Nanobody design against a plasmid stabilization protein

The target, a plasmid stabilization protein from Pseudomonadota (possibly one domain of it): MKLSYEFNPIAEIELEQAVEYYESLLPGKGQELLDVAEEAIDFICTHPEASECRRGNIRSKVLLPAHRWHYTIHYRIKGEMILILAFAHQKQQPYYWLSRQ

The starting nanobody: EVQLVESGGGLVQPGGSLRLSCAASGRSFSIYAMGWFRQAPGKGRELVASISRNGGSTYYPDSVEGRFTISRDNAKRMVYLQMNSLRAEDTAVYYCAASLFFSTSRSPLYWGQGTQVTVSS

Here is the predicted structure of the unmutated complex.
Amino acid sequence: MKLSYEFNPIAEIELEQAVEYYESLLPGKGQELLDVAEEAIDFICTHPEASECRRGNIRSKVLLPAHRWHYTIHYRIKGEMILILAFAHQKQQPYYWLSRQ
Amino acid sequence: EVQLVESGGGLVQPGGSLRLSCAASGRSFSIYAMGWFRQAPGKGRELVASISRNGGSTYYPDSVEGRFTISRDNAKRMVYLQMNSLRAEDTAVYYCAASLFFSTSRSPLYWGQGTQVTVSS
């Protein structure tokens, strides 16, 4: 069974900013990133415990293919729901999103 | 980022029809799912229609299904709500909204300013 999910508001803005950046570089490239992000979220919701815990109860899913996309989705399982805490570029400071709920 | 402006609201008799329009400006419109919410006096905002970014999927709650139809024209950056068989309980301010993903549990990223629909005999 597939769990539901919610975005932390800042995490959704991070995804939007990434998508807009790529769309400005080449029409359609931001759409491709959004498709990849949706696929990763679907995987997380279907297999919530497949990704390793990196810190406490927080798990991380790297976007694929990793040579094209340099983003990681950080999330936690809250009851029967996935809470997406960050859509983080891999050059960002590690754990900058740690205080998000 | 997108700015949204609704139009097409007004006064209509029960059983009548209205078509609401939402014009989007700003960055790429095509990355957003779009929706229409309504807020009756003293109540919270409720989702009455949503449509995926490519137009391939729509959602309606039971209260309006069969009577309301959402559509979008990405080339013109427009979203529409066709409202048929209107009832007094449809009286509300109608808001256009945009988000990357619609969720029943959190607010969309962007809202329009709203357009009043009044259904009165």

The site spans a target strand (Y5 to F7) and a helical surface where hydrophobic L15, V19 and L34 lie among acidic E12, E16, E20 and E38. All three binder CDRs touch it. Residues are numbered sequentially along each chain, without an antibody scheme. Every structure and outcome here is a computer prediction, and none is a laboratory measurement. Each variant is built on and compared with the reference, the best design so far, which is initially the starting nanobody.

1. Binder R53 in CDR2 forms salt bridges with target D35 and E38, hydrogen-bonds to Q31 and rests against L34; T104 in CDR3 has no steady contact. With R53L and T104S, predicted affinity falls sharply. The pose shifts, L53 lies against target E23, Q31 and L34, and S104 only grazes K2. Losing the salt bridges may contribute, but the swaps are not separated.

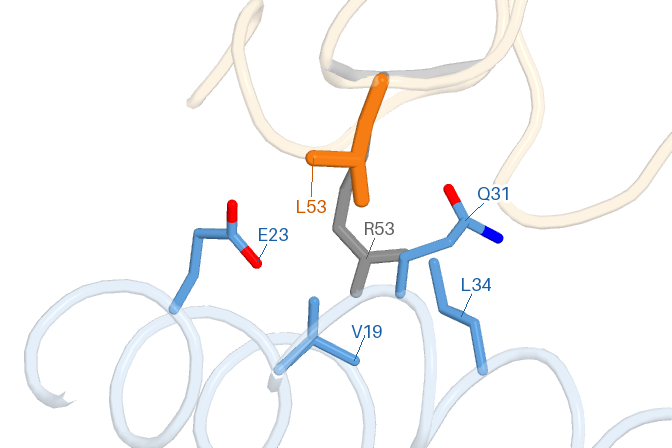
R53L near target V19, E23, Q31 and L34, with the old binder overlaid on the new pose (old side chain gray, new orange, target blue). Only one of the repeated predictions is pictured each time, with dashes for its possible hydrogen bonds; the text follows the consensus of the predictions, so the two can differ.

2. This variant combines R53L and T104S with I31L, at a CDR1 residue that touches target V19. Its predicted affinity, compared with the reference, is far lower. No reliable pose emerges, so there are no contacts to interpret.

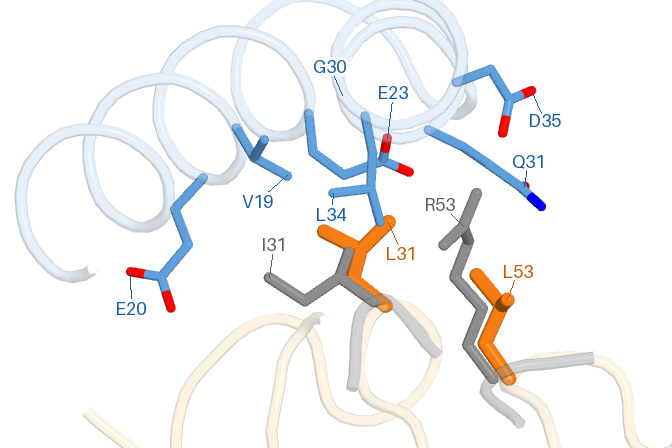
I31L and R53L, with target residues including V19, E23, Q31 and L34.

3. Next, R53L is paired with R106S. Binder R106 in CDR3 lies against target F7 and forms a salt bridge with E12. Predicted affinity: greatly worsened. L53 keeps only Q31, and S106 touches Y5. Both arginines' salt bridges are gone, apparently without enough in return.

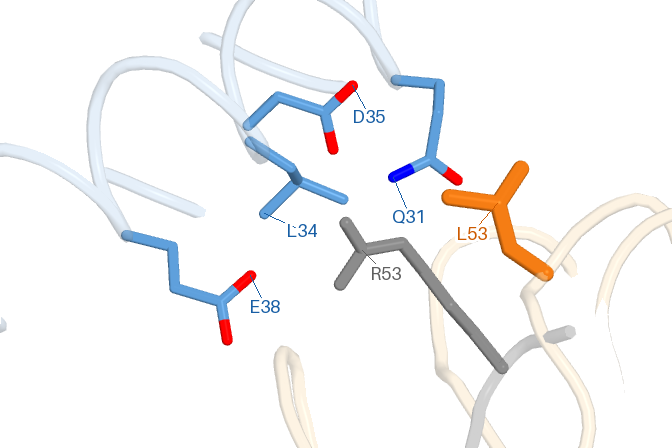
R53L beside target Q31, L34, D35 and E38.

4. The CDR3 swaps here are F101Y and S103G. Binder F101 nestles among target F7, L15, L34 and E38, while S103 grazes E6. Predicted binding worsens. Y101 retains only F7, and G103 has no steady contact. A hydroxyl may fit poorly in this largely hydrophobic patch, though glycine could also loosen the loop.

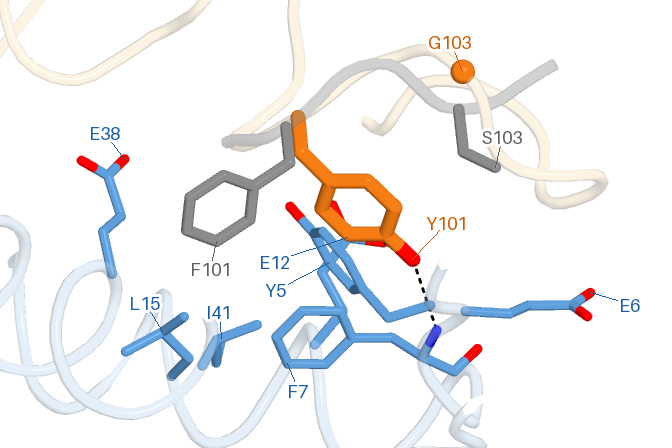
F101Y and S103G, with target residues including F7, L15, E38 and I41.

5. Binder Y110 in CDR3 leans on target E16 and hydrogen-bonds to it. Y110W enlarges the ring, and modelled affinity falls steeply. W110 makes the same kinds of contact with E16, so the contacts do not explain the loss.

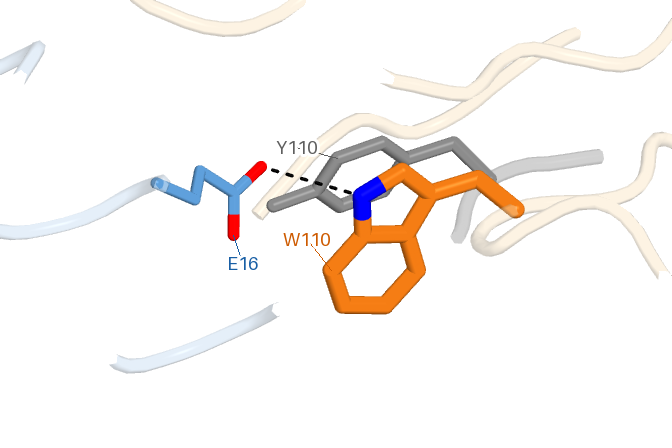
Y110W beside target E16.

6. Binder Y32 in CDR1 hydrogen-bonds to target E16 and E20 and rests on E16. The Y32A variant's predicted affinity is far below the reference's. A32 has no steady contact. Binder S28 picks up hydrogen bonds to both glutamates, but these seem a poor substitute for tyrosine's ring and hydroxyl.

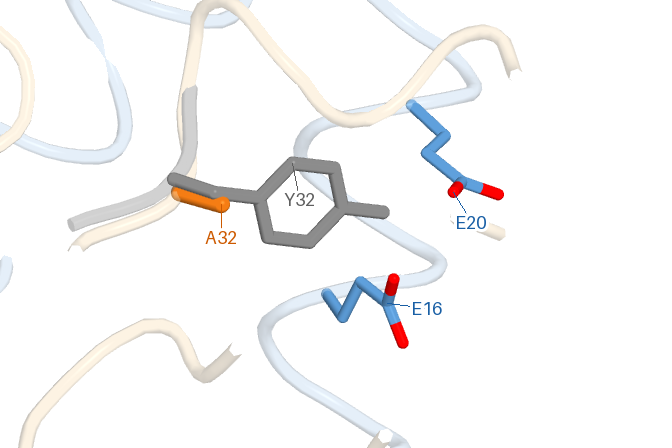
Y32A with target E16 and E20.

7. F101L and L109V shrink two CDR3 side chains, the first in the patch around target F7 and L15, the second against E12. Computed affinity: worsened. Both keep their partners, but hydrogen bonds from binder L100's backbone to target E12 and from binder S105 to target E6 disappear. Smaller side chains may fit less snugly; neither swap is tested alone.

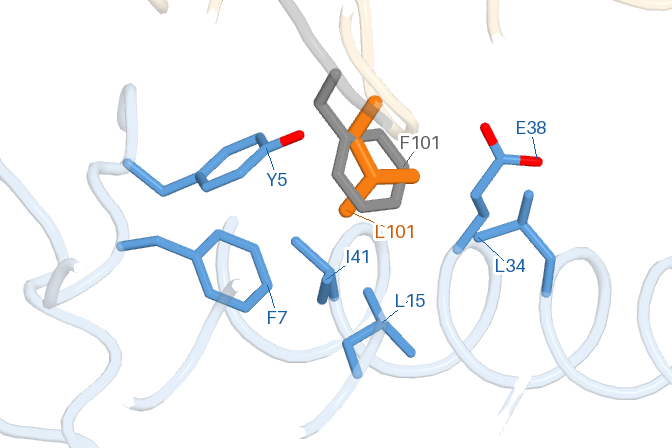
F101L among target Y5, F7, L15, L34, E38 and I41.

8. Consider I31F, at the contact with target V19, together with R53N, at the salt bridges to D35 and E38. Predicted binding worsens. F31 reaches target V19, E23, G30 and Q31, while N53 keeps only a hydrogen bond to Q31. The wider contact may not repay the lost charge pairing, or the ring may itself fit badly.

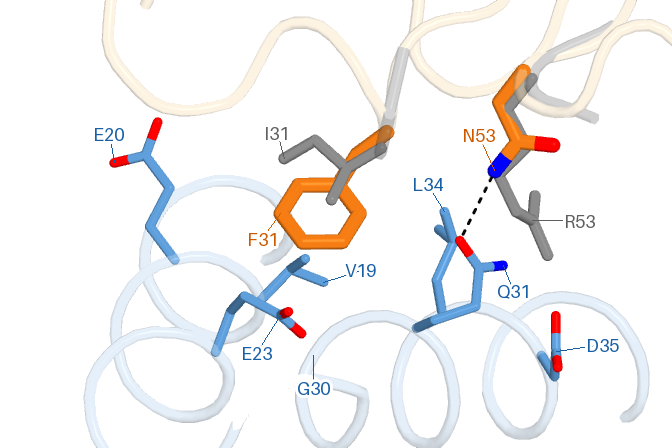
I31F and R53N, with target residues including V19, E23, Q31 and D35.

9. R53L, T104S and R106S now come together, replacing both salt-bridging arginines and the threonine that lacks a steady contact. Predicted affinity rises, and this becomes the reference. L53 touches target Q31, S104 lies against Y5 and F7, and S106 hydrogen-bonds to F7's backbone. Variants 1 and 3 each lack one of these serines, so the two appear to cooperate, perhaps letting CDR3 settle along the target strand. Whether L53 helps is unresolved.

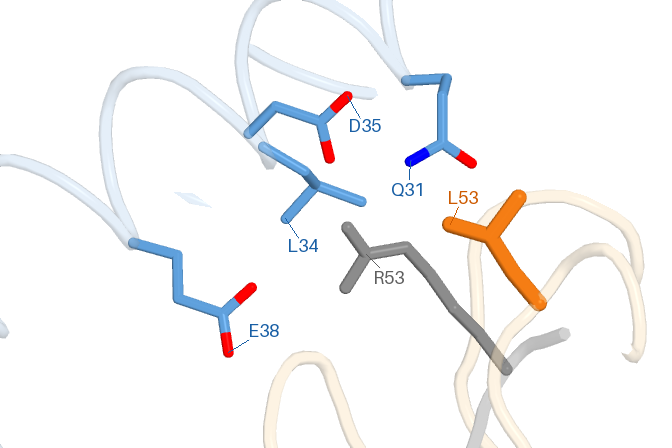
R53L with target Q31, L34, D35 and E38.

10. Y32F removes the hydroxyl that bonds to target E16 and E20, and L53F enlarges the residue against Q31. Relative to the new reference, predicted affinity is lower. F32 still rests on E16 and F53 on Q31. The missing hydrogen bonds are a plausible cause, though L53F may share in it.

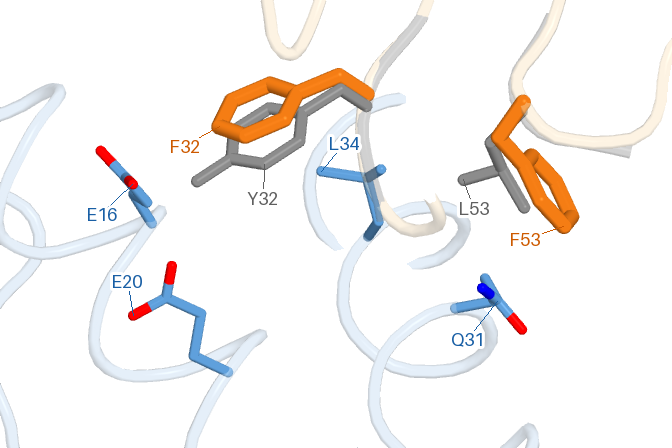
Y32F and L53F with target E16, E20, Q31 and L34.

11. The next swap is S107P, at a CDR3 residue that only brushes target E12. Predicted affinity: improved, and the swap joins the reference. P107 also just brushes E12, so contacts do not account for the gain. Proline restricts the backbone and may steady the loop in its bound shape.

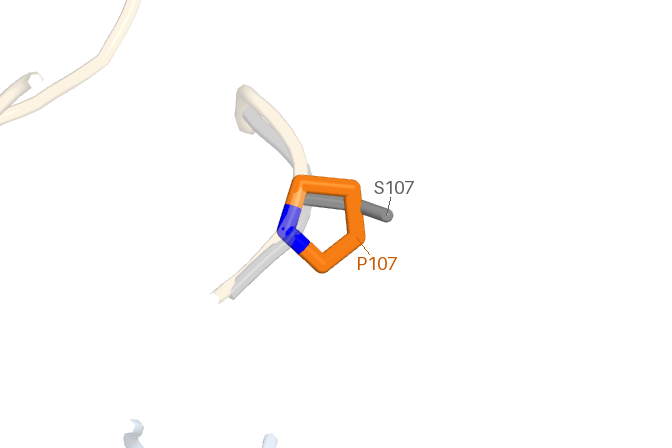
S107P, with no target residue close enough to draw.

12. This variant carries L53I, against target Q31, and S105A. Binder S105 now hydrogen-bonds to target Y5's backbone through both its own backbone and its hydroxyl. Modelled binding holds about level, and the reference stays. I53 still touches Q31, and A105 keeps the backbone pairing, suggesting that the hydroxyl is dispensable.

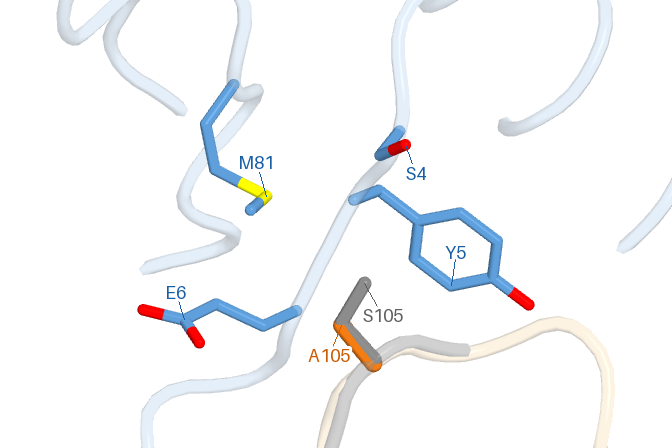
S105A near target S4, Y5, E6 and M81.

13. Binder S104 lies against target Y5 and F7, and S106 bonds to F7's backbone. With S104A and S106I, predicted affinity falls. The pose is different: A104 has no steady contact, and I106 meets target K2, Y5 and C45. This fits the idea that the serines jointly position CDR3.

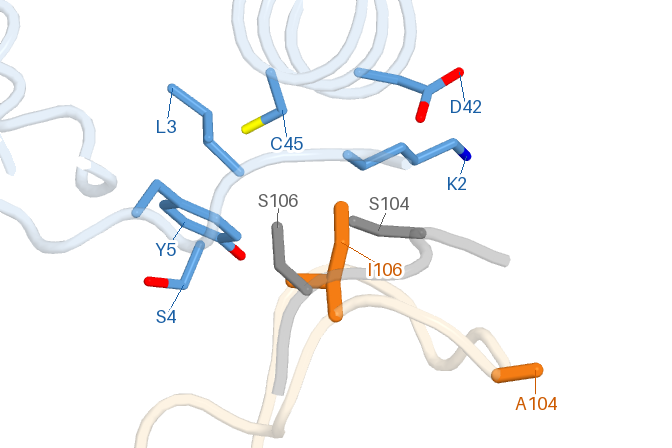
S104A and S106I, with the old binder overlaid on the new pose and target residues including K2, Y5 and C45.

14. I31L is now tried alone, at a residue that touches target V19 and E23. The variant's computed affinity is lower than the reference's. L31 keeps both partners and adds Q31, so lost contact is not the explanation. Isoleucine's branching near the backbone may suit CDR1 better.

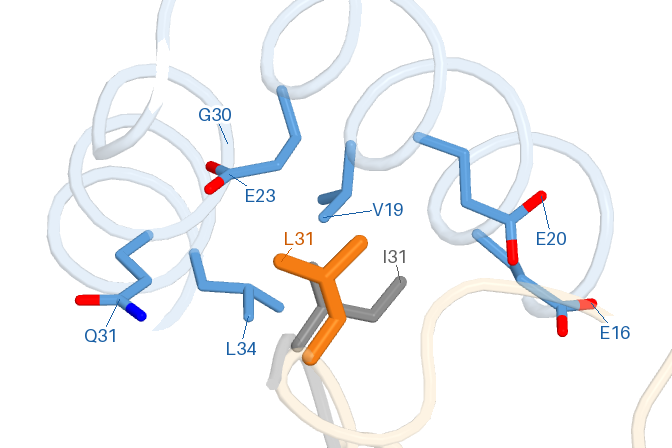
I31L with target residues including V19, E20, E23 and Q31.

15. L100F enlarges a CDR3 residue seated against target L15, E16 and L34. Predicted affinity: worsened. F100 also reaches F7 and E12, but the pose shifts, and binder Y32 loses target E16 while binder I31 loses E23. The ring probably takes up too much room and displaces CDR1.

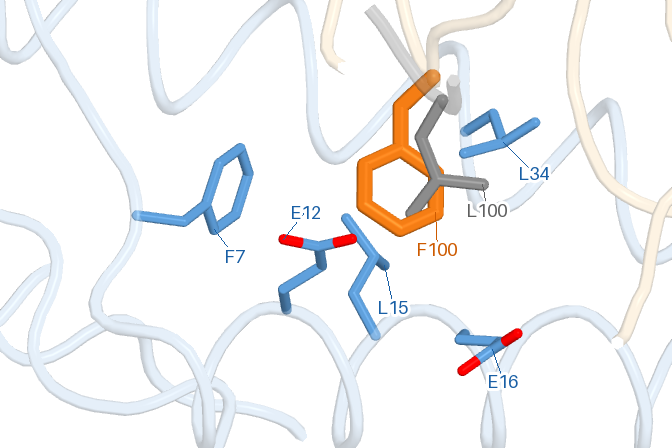
L100F among target F7, E12, L15, E16 and L34.

16. I31R and S104D put charges at the contacts with target V19 and E23 and with Y5 and F7, respectively. Predicted binding worsens greatly. The complex has no dependable pose. Charges may be costly against these partly hydrophobic surfaces, but no contacts are available to support that.

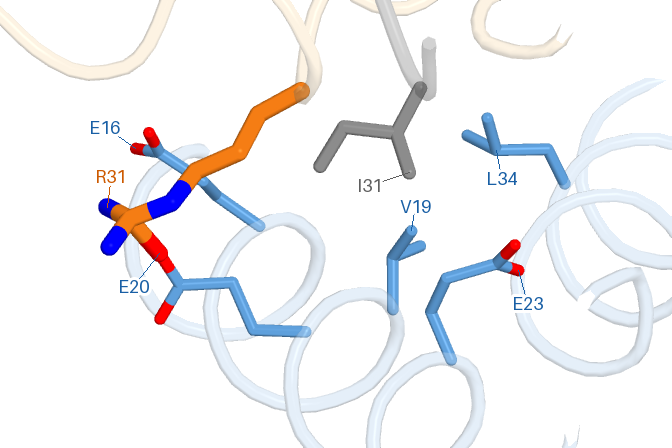
I31R with target E16, V19, E20, E23 and L34.

17. Binder S28 in CDR1 touches target E20, Y32 bonds to and rests on E16, and L53 touches Q31. With S28K, Y32R and L53V, predicted affinity drops sharply. K28 only grazes target E23 and S24, V53 keeps Q31, and R32 forms salt bridges with E16 and E20. Opposite charge is apparently not enough, though any of the swaps could be responsible.

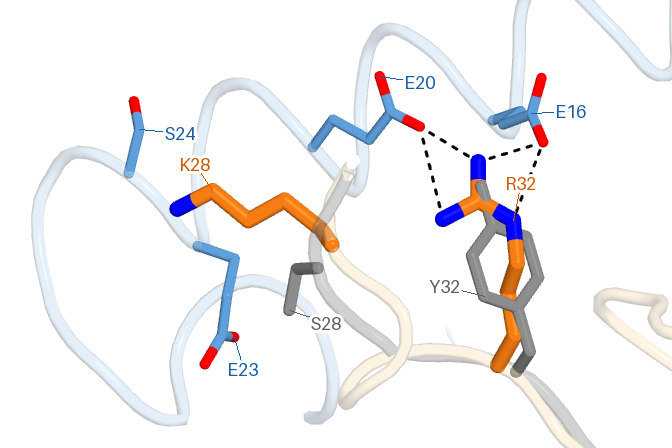
Y32R and S28K with target E16, E20, E23 and S24.

18. A33S in CDR1 and F102L in CDR3 alter residues with no steady target contact. Predicted affinity is higher than the reference's, and both swaps are kept. Neither new residue gains a steady contact, but hydrogen bonds appear from binder E1's backbone to target E16, from S28 to E20 and from S103 to E38, while binder S104 leaves target F7. The effect is probably indirect, through loop shape, and cannot be assigned to either swap.

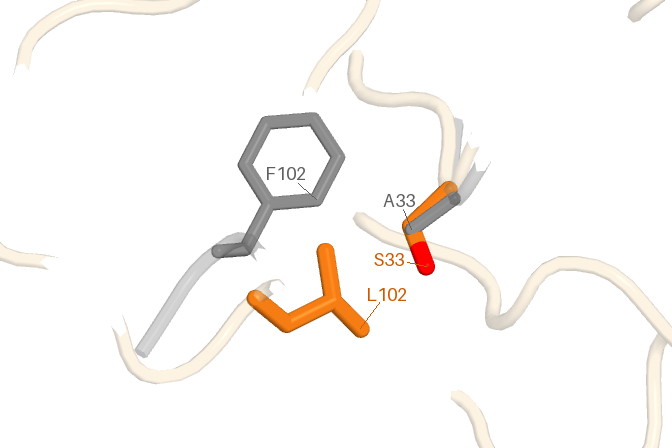
A33S and F102L, with no target residue close enough to draw.

The best design is variant 18, carrying A33S, R53L, F102L, T104S, R106S and S107P. It is predicted to bind far better than the start, with a confidently modelled interface.

Final sequence: EVQLVESGGGLVQPGGSLRLSCAASGRSFSIYSMGWFRQAPGKGRELVASISLNGGSTYYPDSVEGRFTISRDNAKRMVYLQMNSLRAEDTAVYYCAASLFLSSSSPPLYWGQGTQVTVSS

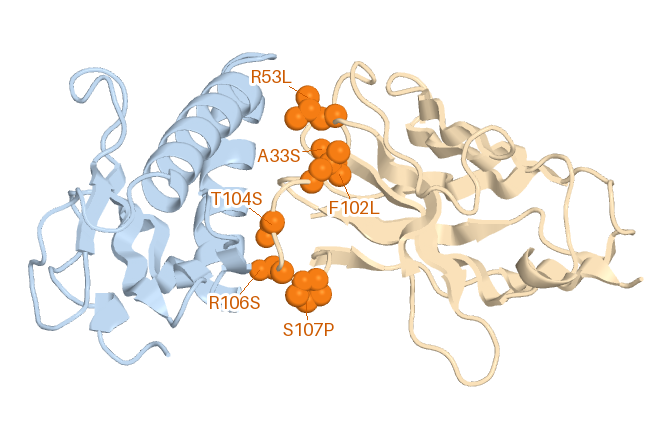
The final complex, with the target pale blue, the binder pale orange and the changed side chains as orange spheres.

The predictions favor a hydrophobic core of well-fitted side chains. Binder L100 sits against target L15, E16 and L34, and F101 against F7, L15, L34, A37, E38 and I41. Binder I31 covers target V19, E20 and E23. Around target E16 and E20, they favor tyrosines that combine ring contact with hydrogen bonding: Y32 reaches both glutamates and Y110 reaches E16.

Along the target strand, they favor a run of small residues at binder 103 to 106, hydrogen-bonding to Y5 and the backbone of F7. The serines at 104 and 106 appear to work as a pair, alanine seems tolerated at 105, and proline is preferred to serine at 107. Position 53 accepts leucine or isoleucine against target Q31 once that pair is present.

The predictions argue against L100F, Y110W, I31L and Y32A, each tested alone, and less directly against replacing F101. They also give no support to adding positive charge simply because the site is acidic, or to judging a swap by how many residues it touches.